Client: An arginine on one of the target's helices reaches out to my nanobody's CDR2 loop. The target is an ECF subfamily RNA polymerase sigma-70 factor from Chitinophaga, possibly just one domain.

Target sequence: MRDENLSISELLVRTADGDETAFAQIHQHYWNEVYALALAFLKSPALAEDIIQEVFIKLWLKRTQLTEIQEFTPYLMVMVRNEIISHLRKAATRQKQLEQYSNGSLSLQELPAASITETTAVINSALASLPPKQQQIFAMSREQGLSHEAIAAQTGLSKKTVANTITIALNAIRTYLHRNGYLYWTGIPLLIKAFQNF

Starting nanobody: QVQLQESGGGLVQAGGSLRLSCAASGSISSNSLMGWYRQAPGKQRELVAVIFDVLINYADSVKGRFTISRDNAKNTVYLQMDSLRPEDTAVYYCNAWDLSSGSTSYWGQGTQVTVSS

A model of the two together, with the target as the first chain:
Amino acid sequence: MRDENLSISELLVRTADGDETAFAQIHQHYWNEVYALALAFLKSPALAEDIIQEVFIKLWLKRTQLTEIQEFTPYLMVMVRNEIISHLRKAATRQKQLEQYSNGSLSLQELPAASITETTAVINSALASLPPKQQQIFAMSREQGLSHEAIAAQTGLSKKTVANTITIALNAIRTYLHRNGYLYWTGIPLLIKAFQNF
Amino acid sequence: QVQLQESGGGLVQAGGSLRLSCAASGSISSNSLMGWYRQAPGKQRELVAVIFDVLINYADSVKGRFTISRDNAKNTVYLQMDSLRPEDTAVYYCNAWDLSSGSTSYWGQGTQVTVSS
């Protein structure tokens, strides 16, 4: 609205000071990217819009901490990922409930909805199974938003070693989430969204 | 600027296996969405598999037979294709969507996979 050429870094500083107009510009800047990513893994445009709302509400509530983030976009995408996981878990729980109802095993009682706090705790449990150095590197990437190059500079490791460590961490977390029933995948076509973004 | 190079396509008998590789030149974030798409003659390009962080999704037609994986140290995404069927015959394309750089999408040139009966 007022200054459409402000960088994301400048908008984050103003947002940390409570500037709602600067925050709205951040929201507008990332809306399509977050929507497309959420839709790639969810079946519903309505759920994808819920992801956007939930993520940006959480960003606003922690706005005074946003200037501490080294790389905002990677940080935002971790928040989006966690919200997607929460919604996929809710869908898996409902599918299990419907299957059990069809088999006569369970009544149609409401099941508790997973929260983003619970999802974070599960990811932290998966991380706890990693060697401490891998936990540190993963946290630098996902919690602090540092690039592989920045992590390499701070740890004294090569960029390749950092990237490999993150790959190992992601694979371990994925395996843990799958084994503990936190990820339930249905084949969701991505074709329409990918073509629309070209 | 990122460039994608697919490899590993070819001719294989039904029931066989192939492994496709997609190497990215240039810097691409581990927070990028990467994936494989395919296009058979006379058909629209369709999703095969995507990977983003811990999230993976597959087309129903390949679930259980194909496995996507990613090696950030090599800037490479793979598609392991097992139990291949003639209907898997297509040109396979790698795609990377770098969400950290203003939603830039990159496509490879494609690699032909042909499955004979």

Consultant: That is target R81. Numbering runs sequentially along each chain, with no antibody scheme. All structures and binding outcomes here are computed, not measured. Each trial is compared with the working design, the best one so far.

Client: The first trial mutates the binder from L to E at position 33 in CDR1 and S to L at position 103 in CDR3. L33 rests on target F41, and S103 on target E33. Does this improve affinity?

Consultant: No, predicted affinity is poorer, and no reliable pose emerges. A charge beside F41 may be costly, as may a leucine beside a glutamate, but the effects can't be separated.

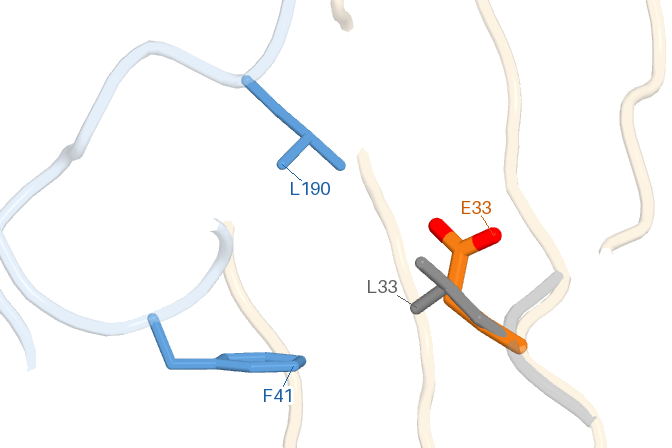
L to E at position 33 near target F41 and L190, overlaid on the earlier pose, with the old side chain gray, the new orange and target residues blue. Throughout, dashed lines are the polar contacts of just the one model drawn; the text counts only contacts that most of the models share.

Client: What would you expect from F to Q at position 52 with G to H at position 102? F52, in CDR2, lies against target L37, F41 and M77, while G102, in CDR3, grazes target E33.

Consultant: Binding is expected to weaken, and the binder's placement becomes uncertain. Glutamine is probably a poor substitute for a ring on that greasy patch, though the histidine could contribute.

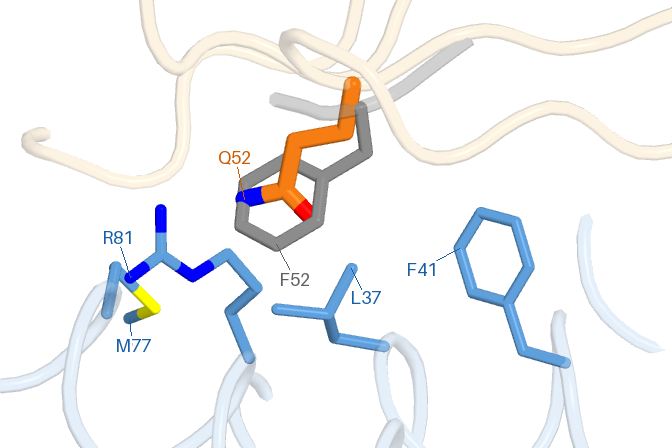
F to Q at position 52, overlaid on the earlier pose, with target L37, F41, M77 and R81.

Client: Explain how N to W at position 57, with S to H at position 103, changes binding. N57, in CDR2, hydrogen bonds to the backbone of target A40 and touches F41. S103 meets target E33.

Consultant: The pair erodes predicted binding and leaves no dependable pose. Tryptophan may be too bulky to preserve that backbone bond, although the histidine's share is unknown.

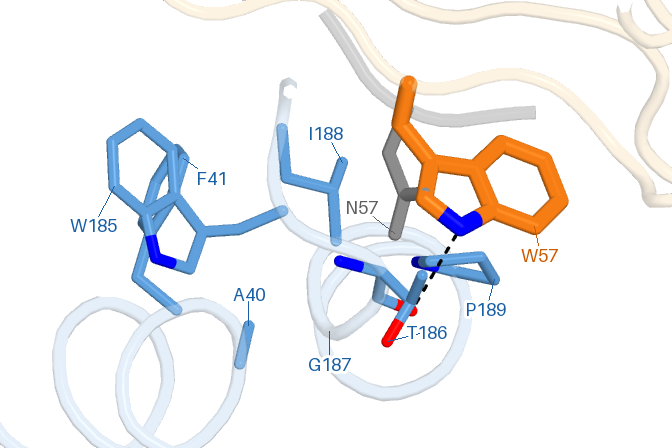
N to W at position 57, with target A40, F41 and W185 through P189.

Client: Is D to L at position 53, with G to N at position 102, neutral? D53, in CDR2, forms salt bridges with target R81 and R142, and its backbone bonds to R174. G102 only brushes target E33.

Consultant: No, it is predicted to be detrimental, with no trustworthy pose. Leucine cannot pair with arginines, a plausible cause, though position 102 changes too.

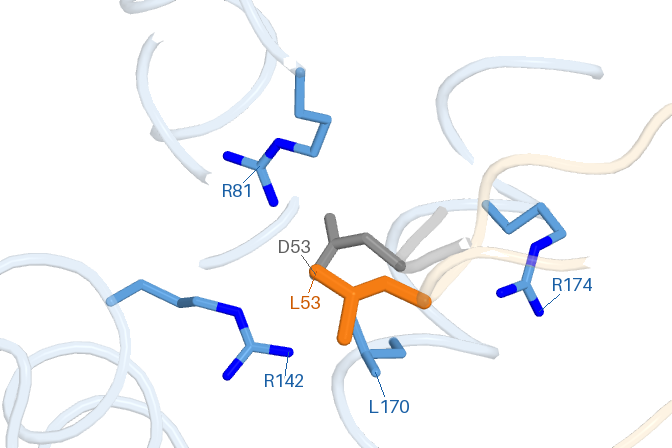
D to L at position 53, overlaid on the earlier pose, with target R81, R142, L170 and R174.

Client: Take D to Y at position 53 alone, replacing that same salt-bridging aspartate. Is this the better binder?

Consultant: No, it is predicted worse, again without a settled pose. This isolates position 53, and both replacements suggest that the target's arginines favor a compact negative charge. The starting sequence remains the working design.

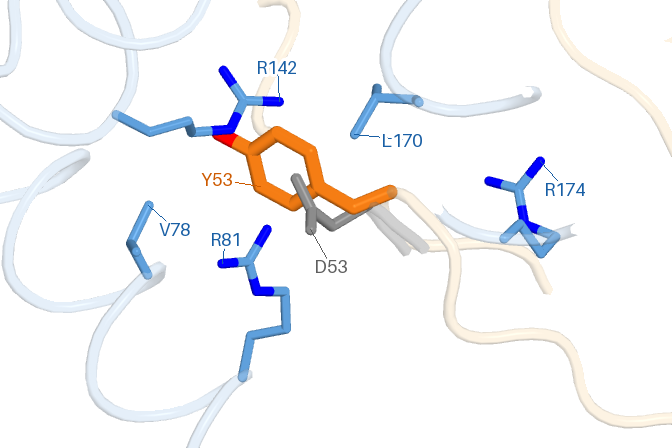
D to Y at position 53, overlaid on the earlier pose, with target R81, R142 and R174.

Client: W97, in CDR3, leans on target A36. With W to L at position 97, does the binder hold on more tightly?

Consultant: Seemingly yes, in the prediction, so this becomes the working design. The pose shifts and L97 has no consistent target contact, so its contacts don't explain the gain. Perhaps losing the large ring lets the binder settle differently.

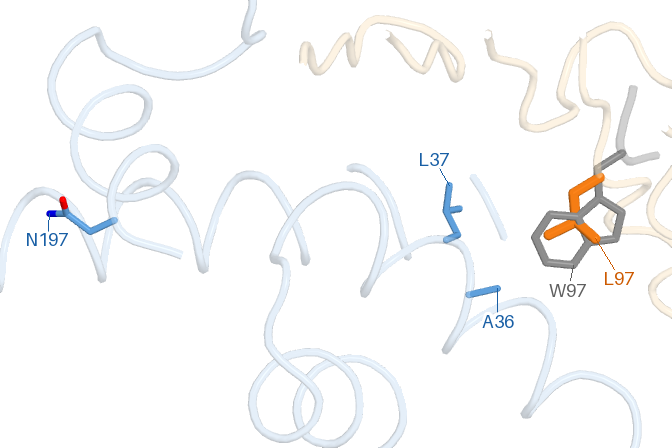
W to L at position 97, with target A36, L37 and N197.

Client: Does N to L at position 31, with S to T at position 105, improve affinity? N31, in CDR1, bonds to the backbone of target P74 and touches R142. S105, in CDR3, now has no stable contact.

Consultant: Yes, predicted affinity is far better, and both mutations carry forward. L31 nestles against target P74, M77, V78 and R142, while T105 makes no lasting contact. Covering that mostly nonpolar patch plausibly outweighs the lost hydrogen bond, though the trial doesn't isolate leucine.

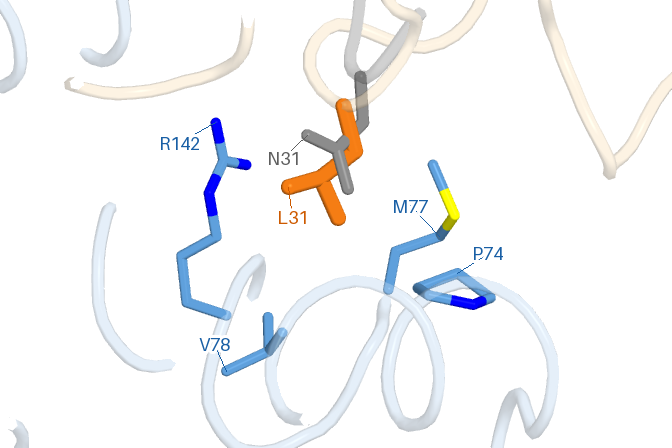
N to L at position 31, with target P74, M77, V78 and R142.

Client: What should L to E at position 31 and L to W at position 33 do? L31 covers the patch you describe, and L33 sits on target L37 and F41.

Consultant: They are expected to weaken binding greatly, and no convincing pose is found. Glutamate would bring charge onto a nonpolar surface, and tryptophan may crowd F41. Either could be responsible.

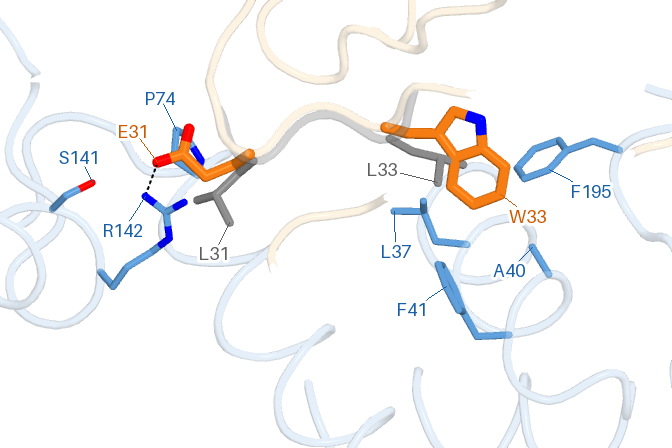
L to E at position 31 and L to W at position 33, with target L37, F41, P74 and R142.

Client: How does binding change with I to D at position 51 and N to L at position 57, both in CDR2? I51 touches target R174, and N57 has its bond to the A40 backbone and its contact with F41.

Consultant: Predicted binding erodes sharply, leaving the pose unresolved. Leucine's side chain cannot make that hydrogen bond. Position 51 also normally helps pack a nanobody's own fold, which aspartate might disturb.

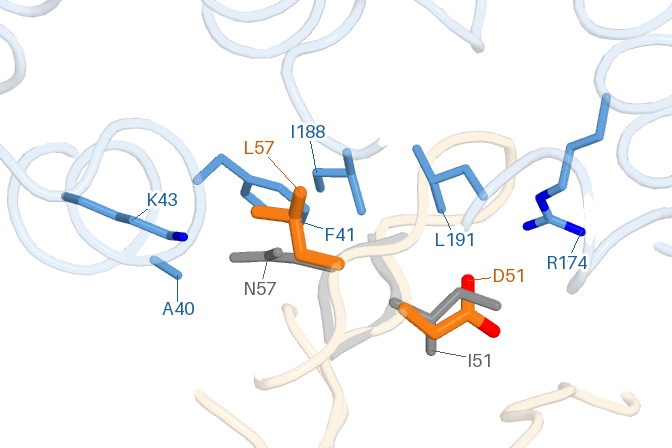
I to D at position 51 and N to L at position 57, overlaid on the earlier pose, with target A40, F41 and R174.

Client: Is L to G at position 31, with L to I at position 99, neutral? L31 contacts target P74, M77, V78 and R142. L99, in CDR3, contacts target Y30, E33 and M77.

Consultant: No, it is highly detrimental in the prediction, with no reliable pose. Glycine would leave the P74 patch bare, and isoleucine's earlier branch may fit less well near M77.

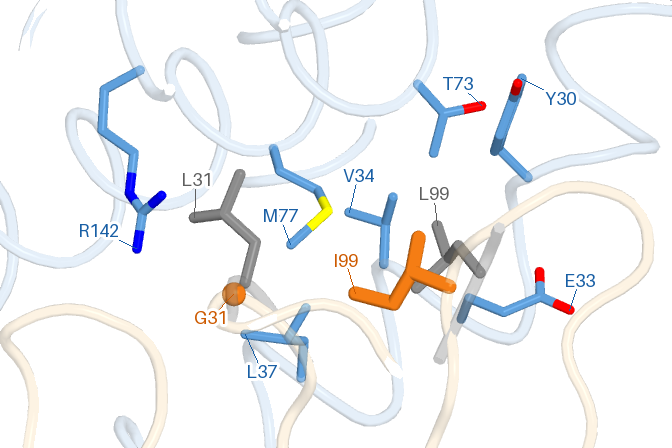
L to G at position 31 and L to I at position 99, with target Y30, E33, M77 and R142.

Client: Do F to R at position 52 and L to K at position 97 make a better binder? F52 lies among target L37, F41, M77 and R81, and L97 now touches target E33.

Consultant: No, it is predicted far worse, and its placement is uncertain. Lysine could in principle pair with E33, but arginine would put a positive charge on a hydrophobic patch beside R81, which I suspect matters more.

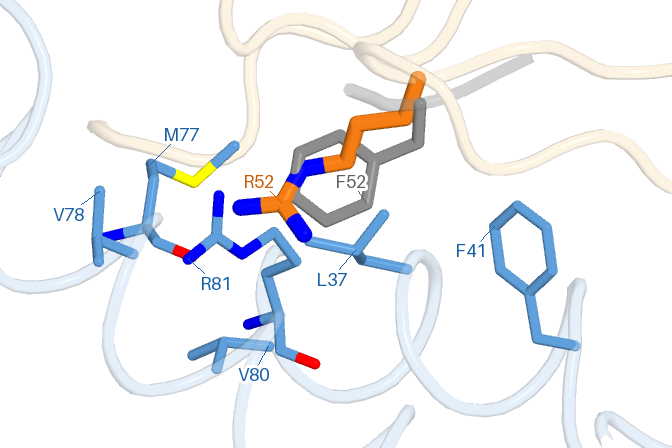
F to R at position 52, overlaid on the earlier pose, with target L37, F41, M77 and R81.

Client: V54, in CDR2, touches target I173 and L177, while T104, in CDR3, has no regular partner. Do V to I at position 54 and T to S at position 104 tighten the grip?

Consultant: Seemingly yes, as modelled, and both join the working design. I54 reaches target I85, I123 and I173, with a backbone bond to R174. S104 touches and hydrogen bonds to target E33. A fuller hydrophobic pocket or the new bond could explain the gain.

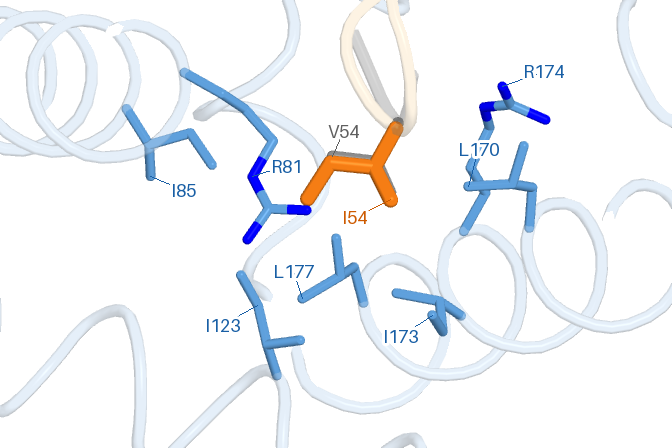
V to I at position 54, with target I85, I123, I173, R174 and L177.

Client: S100, in CDR3, just skims target T73. Does S to T at position 100 give better affinity?

Consultant: No, predicted affinity is about equal, so the working design keeps serine. Threonine also only skims T73. Binder S104 loses its hold on target E33, hinting that this contact is dispensable.

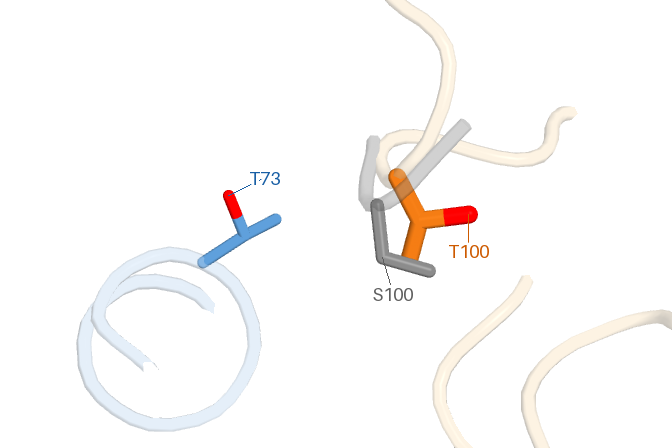
S to T at position 100, with target T73.

Client: What would you expect from S to D at position 30 with L to N at position 31? S30, in CDR1, hydrogen bonds to target R142 and H148, and L31 covers the P74 patch.

Consultant: Much weaker predicted binding. D30 forms a salt bridge with R142 and bonds to H148, but N31 hardly reaches P74, M77 or R142. Binder I54 gains contact with target R81, while binder L47 loses target A40 and S104 loses target E33. The salt bridge apparently cannot make up for the missing leucine.

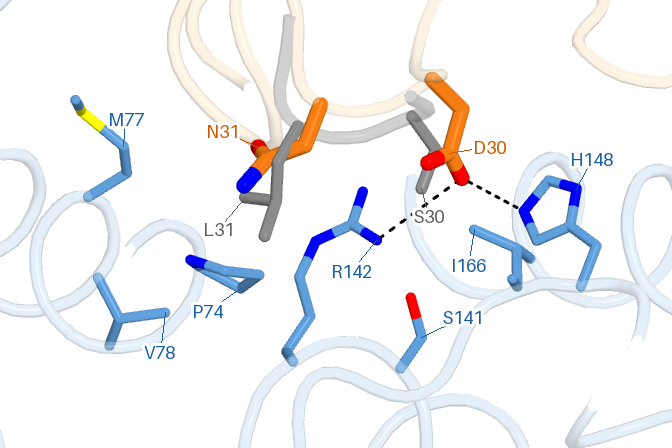
S to D at position 30 and L to N at position 31, with target P74, M77, R142 and H148.

Client: Explain the effect of Y to D at position 58 with S to R at position 100. Y58, in CDR2, lightly touches target K43, and S100 grazes target T73.

Consultant: They erode predicted binding severely. D58 brushes target T186, R100 still grazes T73, the pose moves, and binder L47 leaves target A40. Such faint contacts don't account for so large a loss.

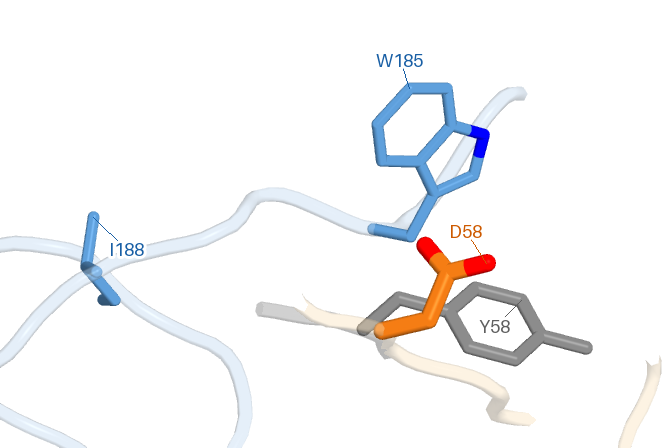
Y to D at position 58, with target W185 and I188.

Client: Is L to V at position 31 neutral on its own? The leucine spans target P74, M77, V78 and R142.

Consultant: No, it is predicted to be strongly detrimental. V31 touches only P74 and the pose shifts. Binder S30 loses its bonds to target R142 and H148, and L47 loses target A40. New contacts from binder I54, L99 and S103 don't compensate. Being hydrophobic seems insufficient here without leucine's reach.

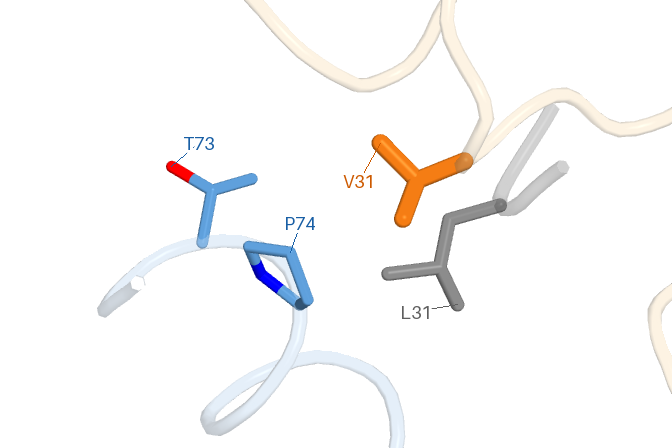
L to V at position 31, with the earlier binder overlaid on the new pose, beside target T73 and P74.

Client: Do F to R at position 52 and I to M at position 56 give a better binder? F52 occupies the patch around target F41, and I56, in CDR2, rests against target R174.

Consultant: No, it is predicted far worse, without a dependable pose. Both variants with R52 fare badly, which points toward the arginine, although neither tests it alone.

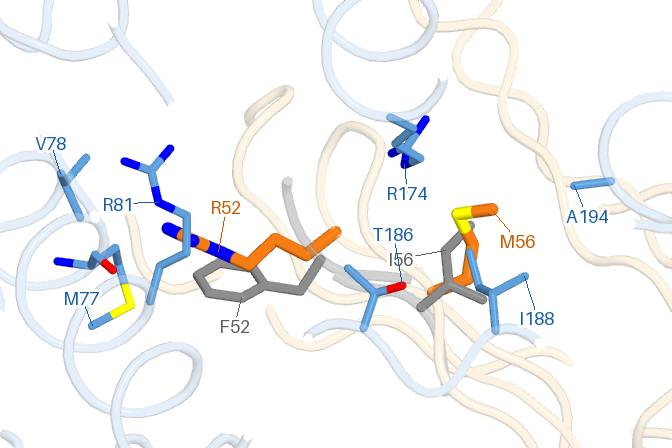
F to R at position 52 and I to M at position 56, overlaid on the earlier pose, with target M77, R81 and R174.

Client: S30 bonds to target R142 and H148, and I54 sits among target I85, I123 and I173. With S to G at position 30 and I to R at position 54, is the hold tighter?

Consultant: Seemingly not. The modelled grip loosens greatly, and no clear pose remains. Glycine lacks serine's hydroxyl, and arginine would push charge into an oily pocket flanked by target arginines. Both may hurt.

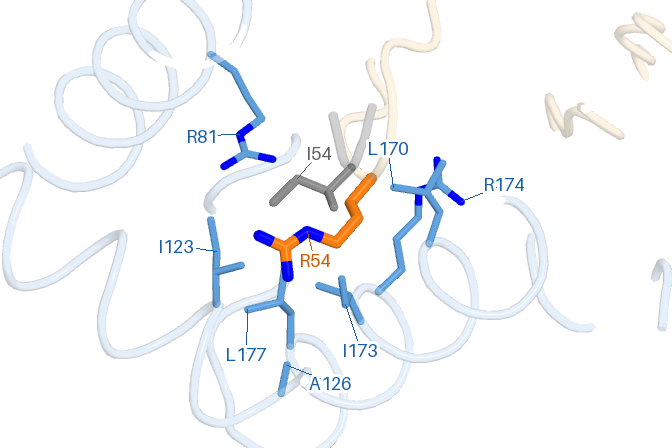
I to R at position 54, overlaid on the earlier pose, with target R81, I123, I173 and R174.

Client: Which design is best overall?

Consultant: The working design with L31, I54, L97, S104 and T105. It is predicted to bind far better than the start, with a confidently modelled interface.

Final sequence: QVQLQESGGGLVQAGGSLRLSCAASGSISSLSLMGWYRQAPGKQRELVAVIFDILINYADSVKGRFTISRDNAKNTVYLQMDSLRPEDTAVYYCNALDLSSGSSTYWGQGTQVTVSS

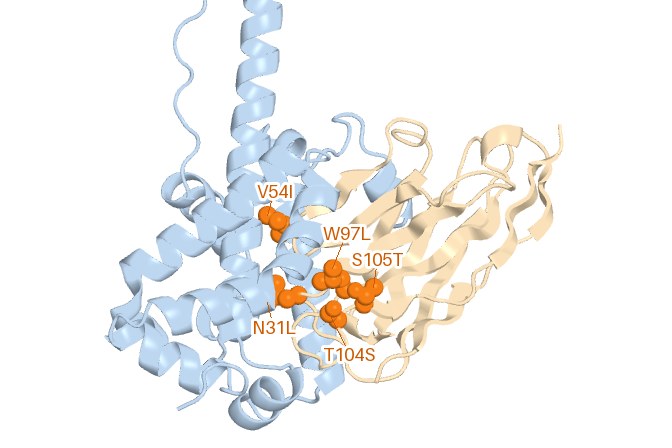
The whole final complex, with the target pale blue, the binder pale orange and side chains that differ from the start as orange spheres.

Client: What does this target want from a binder?

Consultant: The predictions favor hydrophobic side chains of the right shape, bordered by polar anchors. On the binder, that means L31 across target P74, M77 and V78, L33 and F52 on target L37 and F41, and I54 among target I85, I123 and I173. Binder L55 and L99 add packing near target I84 and M77, respectively.

The favored anchors are binder D53 for target R81 and R142, S30 for target R142 and H148, and N57 for the target's A40 backbone. Leucine is preferred to tryptophan at position 97, while position 100 accepts serine or threonine.

The predictions argue against shortening L31, removing the charge of D53, or placing charged residues at positions 31, 33, 52 and 54. The evidence is firmest at positions 31, 53, 97 and 100, where single mutations isolate the effect. The rest is inferred from contacts and paired mutations.